A tryptophan set in a helix distinguishes this site on acylphosphatase, where it lies beside a methionine and among charged side chains. The binder is a 119-residue nanobody (VHH), and residues are numbered sequentially along each chain rather than by an antibody scheme. All structures and binding effects described here come from computation, not experiment.

Target: MSDQRIHIFVTGKVQGVFFRQTLKTMAEKNNIFGWVKNLKDGRVEAVLEGNQEKISRMIEWSHGGPPNAQVEDVEIRNETFIGEFSKFDVLY

Starting design: QVQLAETGGGLVQPGGARTLSCAASESIDSFFIMGWYRQAPGKPRELVAEISNRGLIIYGDSLKGRFTISRDNAANTVNLQMNNLAPEDTALYYCNAERFSGVDIYDYWGQGTQVTVSS

Co-folded model of the target and the binder:
Amino acid sequence: MSDQRIHIFVTGKVQGVFFRQTLKTMAEKNNIFGWVKNLKDGRVEAVLEGNQEKISRMIEWSHGGPPNAQVEDVEIRNETFIGEFSKFDVLY
Amino acid sequence: QVQLAETGGGLVQPGGARTLSCAASESIDSFFIMGWYRQAPGKPRELVAEISNRGLIIYGDSLKGRFTISRDNAANTVNLQMNNLAPEDTALYYCNAERFSGVDIYDYWGQGTQVTVSS
């Protein structure tokens, strides 16, 4: 299909469990560009751009997260694909 | 050390069906995702289907509706049911598994099983 852009917010026990670092590893393997960061309210926020099939894979992973995470919710906002990113960054 | 063994390949007539099976040397629940890829001569390897340890299924774009992937935890296999096979489905079919170790992802591949659809 085509390229997709999503903006997600992950709620749960998702900080301090390597969520951002593992999401970056997944993104790089799947040619997904964008960023991920921890929010002060305890959530993780990310923007992902890439192939629609690979984006679906990223969303599926996000619902489980790394082994020590306890993901309660993944809020997904579809956005117009821009193609503005050339890498995937962990923001601090 | 992880071994994936594919079975079920062979020669099949157009319109026929086949089930491929991938047996893993470790619990299939230990892999985030397992799946089937195929490679025809002169073409890049492409995703056929994959299934996560949470049950999400993703099919390759060109394969919708004819192939079904499933997990069999009792047999510790991931299976690909292929229906209505055509000559363009002729390829070497590989089992793949991905697992995290820390923040890294490791890929494991089987040796492949040939499916040949006679014209």

Each step alters the best design so far, called the incumbent. Substitutions are always in the binder, and the residues they contact belong to the target.

The first step changes Ile58 to Phe in CDR2, where the isoleucine only grazes target Glu53 and Arg57. The variant is predicted to be a weaker binder than the incumbent. It has no reliable pose, so contacts cannot explain the loss, and Ile58 stays.

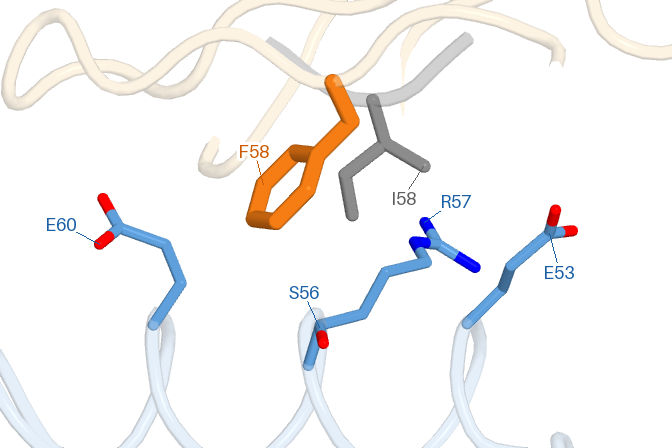
Ile58 to Phe near target Glu53, Ser56, Arg57 and Glu60, with the old side chain gray, the new one orange and target residues blue. Only one of the repeated predictions is pictured each time, with dashes for its possible hydrogen bonds; the text follows the consensus of the predictions, so the two can differ.

Next comes Glu98 to Gln, at a CDR3 glutamate that forms salt bridges with target Lys29 and Arg57. Predicted binding comes out far weaker, and Glu98 is retained. The pose is uncertain, but glutamine is nearly the same shape without the charge, which suggests that these basic residues need an acidic partner.

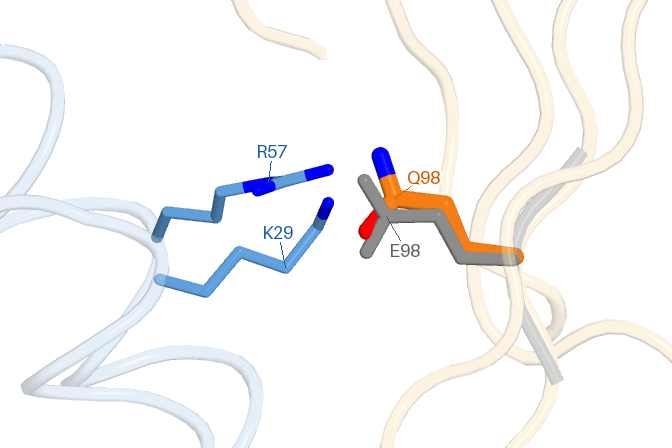
Glu98 to Gln, laid onto the incumbent's pose, with target Lys29 and Arg57.

Ile33 to Tyr replaces a CDR1 side chain resting against target Arg57. The modelled complex shows improved binding, and the variant becomes the incumbent. Tyrosine lies against Met26, Arg57 and Glu60 and hydrogen-bonds to the Arg57 backbone, so its longer reach and polar tip probably both help.

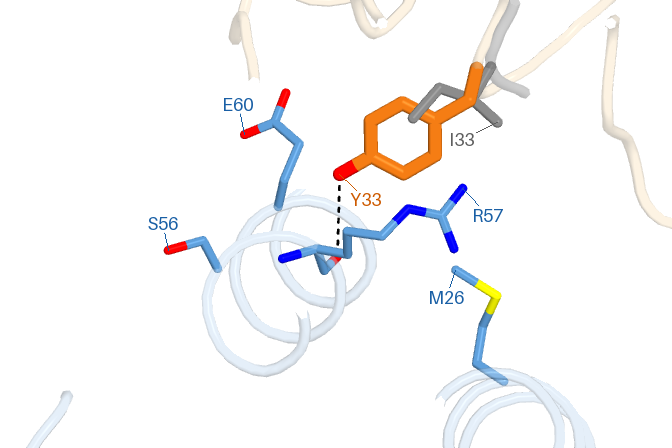
Ile33 to Tyr with target Met26, Arg57 and Glu60.

Ser52 to Arg alters a CDR2 serine that sits against target Glu60 and hydrogen-bonds to it. For predicted binding, this is strongly detrimental, and serine stays. No dependable pose emerges; although arginine complements the glutamate's charge, it may be too large for the space.

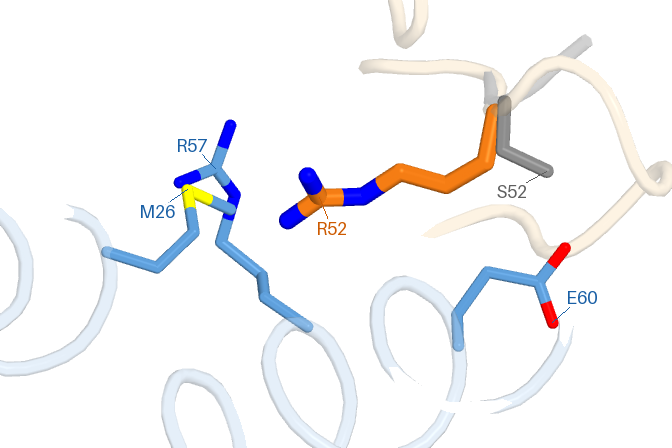
Ser52 to Arg, laid onto the incumbent's pose, with target Met26, Arg57 and Glu60.

Phe100 to Tyr adds a hydroxyl to the CDR3 ring lodged among target Thr22, Thr25, Met26 and Trp61. The model reports severely impaired binding, so phenylalanine is kept. The variant cannot be placed with confidence, but a snug, largely nonpolar hollow would plausibly accommodate a hydroxyl poorly.

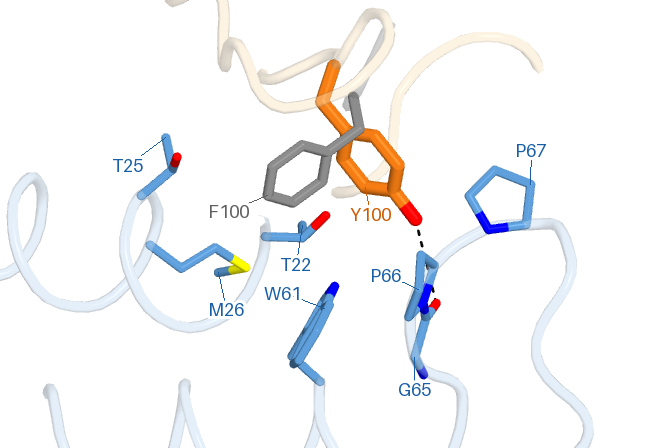
Phe100 to Tyr with target Thr22, Thr25, Met26 and Trp61.

Val103 to Lys changes a CDR3 residue that touches target Phe18, Gln21 and Thr22 and makes a backbone hydrogen bond to Thr25. The variant is a weaker binder in the prediction and is set aside. Lysine keeps these contacts except Thr22, which gains a hydrogen bond from the binder's Gly102 backbone. Binder Phe100 loses Thr25 and binder Ile105 loses Lys29, suggesting that the long, charged side chain unsettles the loop.

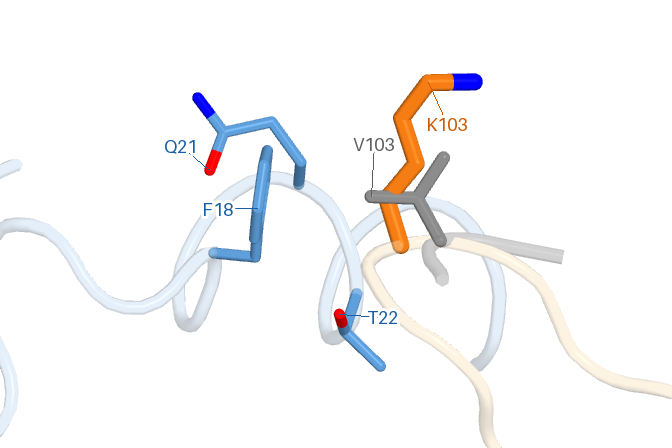
Val103 to Lys with target Phe18, Gln21 and Thr22.

The next step pairs Ser52 to Asn with Phe100 to Arg, replacing a hydrogen-bond partner of target Glu60 and the ring against Met26 and Trp61. Computed binding comes out far weaker, and neither is adopted. The pose is unresolved; crowding at Glu60 or a charge in the nonpolar hollow could each be responsible.

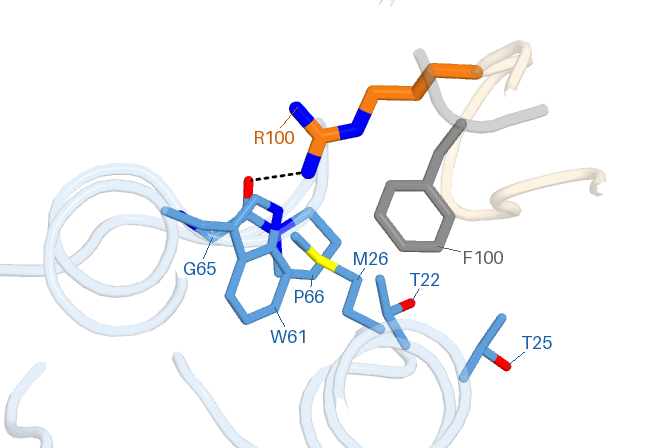
Phe100 to Arg with target Thr22, Thr25, Met26 and Trp61.

Tyr33 to Val removes the ring that touches target Met26, Arg57 and Glu60 and bonds to the Arg57 backbone. The predicted complex shows greatly impaired binding, and tyrosine remains. There is no trustworthy pose, but valine, like the original isoleucine, lacks the reach and hydroxyl that seem useful here.

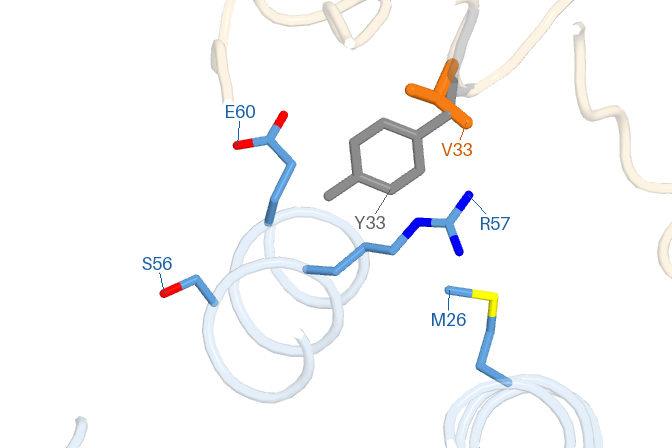
Tyr33 to Val with target Met26, Arg57 and Glu60.

Ile57 to Thr and Ile58 to Phe are then made together in CDR2. Binder Ile57 has no persistent target contact, while Ile58 now rests on target Arg57. The pair is predicted to be beneficial and is carried forward. Thr57 makes no lasting contact either, and Phe58 covers target Ser56 and Arg57. The broader ring may help, but it fared worse alone in the starting design, so any benefit may depend on binder Thr57 or Tyr33.

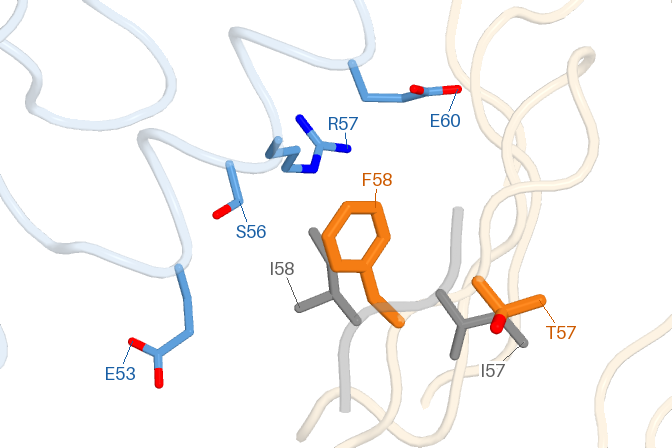
Ile57 to Thr and Ile58 to Phe with target Glu53, Ser56, Arg57 and Glu60.

Leu56 to Arg changes a CDR2 residue lying against target Glu60. The model indicates improved binding, and the arginine joins the incumbent. It touches the same glutamate without a salt bridge, so the contacts do not explain the gain, though general charge attraction may contribute.

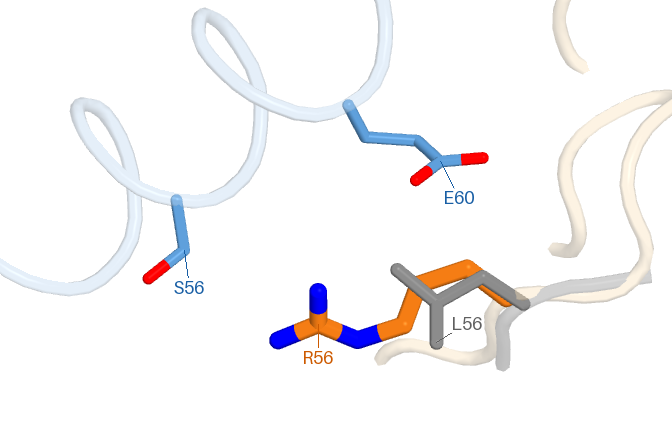
Leu56 to Arg with target Ser56 and Glu60.

Phe32 to Ile in CDR1 accompanies Ile105 to Leu in CDR3. In the incumbent, Phe32 touches target Glu60 and Trp61, and Ile105 touches Thr25, Met26 and Lys29. The variant is a stronger predicted binder, and both substitutions are kept. Ile32 meets Met26 and Trp61, Leu105 retains only Lys29, and binder Tyr33 loses Glu60. A better fit on the nonpolar patch is possible, but neither substitution can be credited alone.

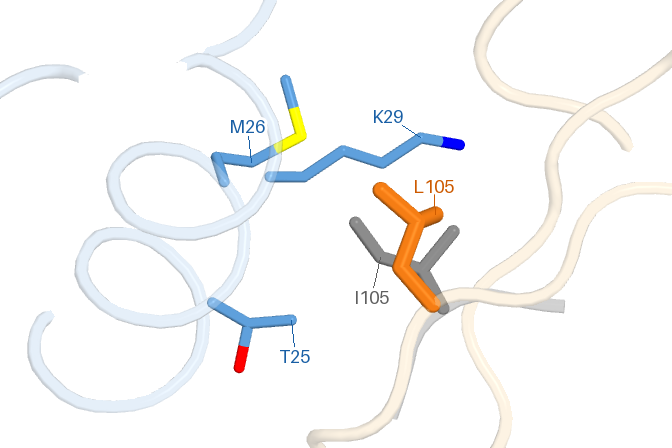
Ile105 to Leu with target Thr25, Met26 and Lys29.

Ser52 to Thr and Arg54 to Lys both concern CDR2 partners of target Glu60. The serine hydrogen-bonds to it, while the arginine forms a salt bridge, bonds to its backbone and leans on His63. Modelled binding comes out far weaker, and the incumbent stands. Thr52 touches Glu60 without a hydrogen bond, Lys54 shifts to Gly64, and binder Phe58 loses Glu60. Binder Arg56 gains a salt bridge to Glu60 and Tyr33 reaches Met26 and Trp61, apparently without making up for the lost bonds.

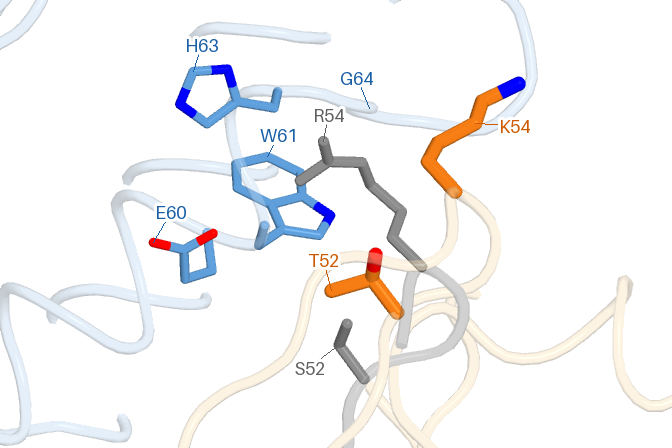
Ser52 to Thr and Arg54 to Lys with target Glu60, His63 and Gly64.

Phe58 to Asn and Phe100 to Gln replace rings resting, respectively, on target Ser56, Arg57 and Glu60 and in the hollow by Trp61. The computed complex shows greatly impaired binding, and both rings stay. Asn58 makes no stable contact, while Gln100 hydrogen-bonds to Thr22 and Trp61 and touches Pro66 but leaves Thr25 and Met26. Among other shifts, binder Tyr33 loses its bond to the Arg57 backbone. The new polar contacts seem a poor exchange for aromatic packing.

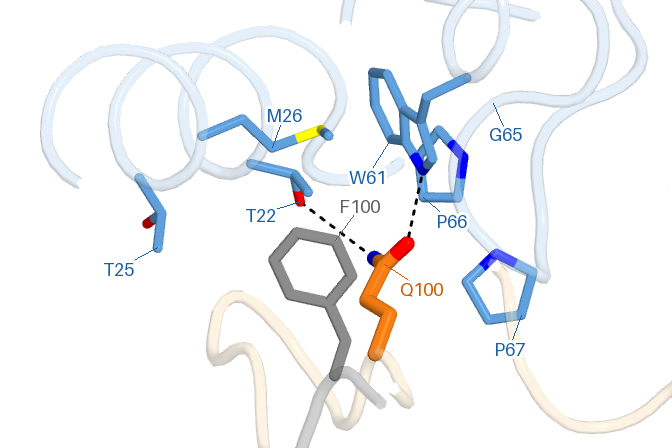
Phe100 to Gln with target Thr22, Met26, Trp61 and Pro66.

Arg54 to Lys is now made alone, at the residue that holds target Glu60 by side chain and backbone and touches His63. It is strongly detrimental to predicted binding, and arginine is retained. Lysine only brushes Glu60 and Gly64, and binder Ser52 stops packing against Glu60, although Tyr33 gains a hydrogen bond to it. Positive charge alone appears insufficient; arginine's longer reach and branched guanidinium group probably matter.

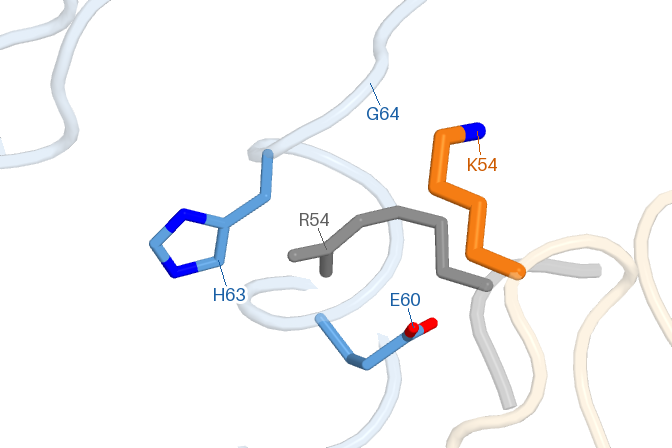
Arg54 to Lys with target Glu60, His63 and Gly64.

Arg54 to Ser with Phe100 to Leu shrinks both the partner of target Glu60 and His63 and the ring beside Trp61. The model gives severely impaired binding, and the pair is dropped. No pose is well defined, and either the missing salt bridge or an underfilled hollow could account for the loss.

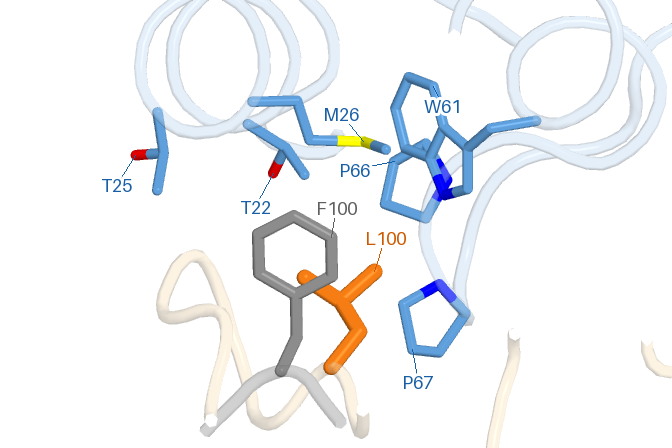
Phe100 to Leu with target Thr22, Thr25, Met26 and Trp61.

Tyr33 to His and Arg54 to Phe replace the residues that hydrogen-bond to the backbones of target Arg57 and Glu60, respectively. The variant is predicted to be a far weaker binder and is not adopted. Its pose is uncertain and the effects are inseparable, but histidine is shorter than tyrosine and phenylalanine cannot form a salt bridge.

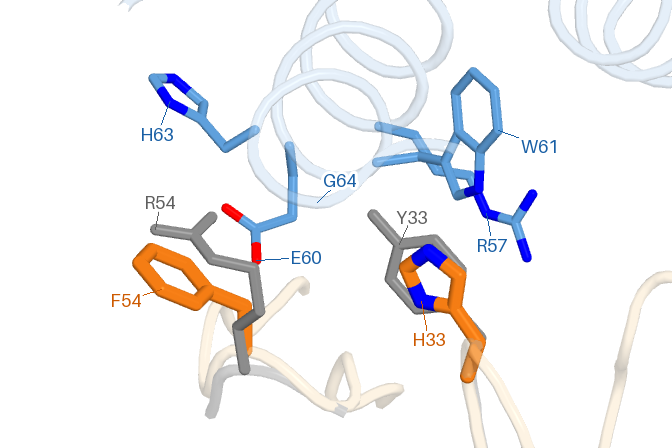
Tyr33 to His and Arg54 to Phe, laid onto the incumbent's pose, with target Arg57, Glu60 and His63.

The best design overall carries Phe32 to Ile, Ile33 to Tyr, Leu56 to Arg, Ile57 to Thr, Ile58 to Phe and Ile105 to Leu. It is predicted to bind far better than the start, with a confidently modelled interface.

Final design: QVQLAETGGGLVQPGGARTLSCAASESIDSFIYMGWYRQAPGKPRELVAEISNRGRTFYGDSLKGRFTISRDNAANTVNLQMNNLAPEDTALYYCNAERFSGVDLYDYWGQGTQVTVSS

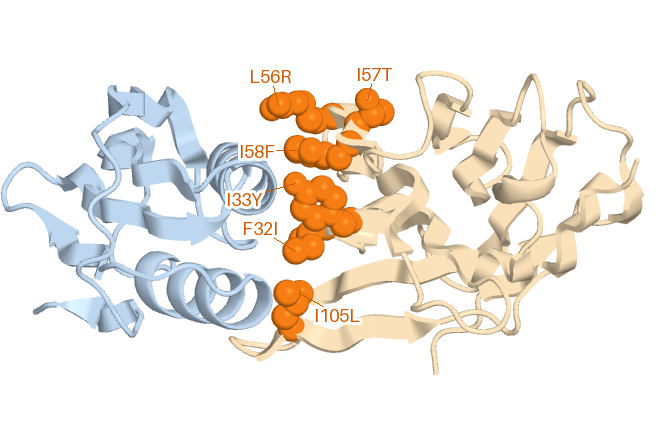
The final complex, with the target pale blue, the binder pale orange and side chains that differ from the start as orange spheres.

The predictions favor a nonpolar center flanked by matched charges. Binder Phe100 fills the hollow at target Thr22, Thr25, Met26 and Trp61, supported by Ile32, while compact Val103 suits target Phe18. Target Lys29 and Arg57 call for acidic partners, supplied by binder Glu98 together with Asp107 and Glu50. Target Arg57 also accepts a backbone hydrogen bond from binder Tyr33 and, in this setting, packing from Phe58. Target Glu60 is best served by a small serine at binder position 52 and arginines at 54 and 56. The predictions disfavor neutralizing Glu98, enlarging Ser52, shortening Tyr33, placing lysine at 54 or 103, and replacing Phe100, even with tyrosine.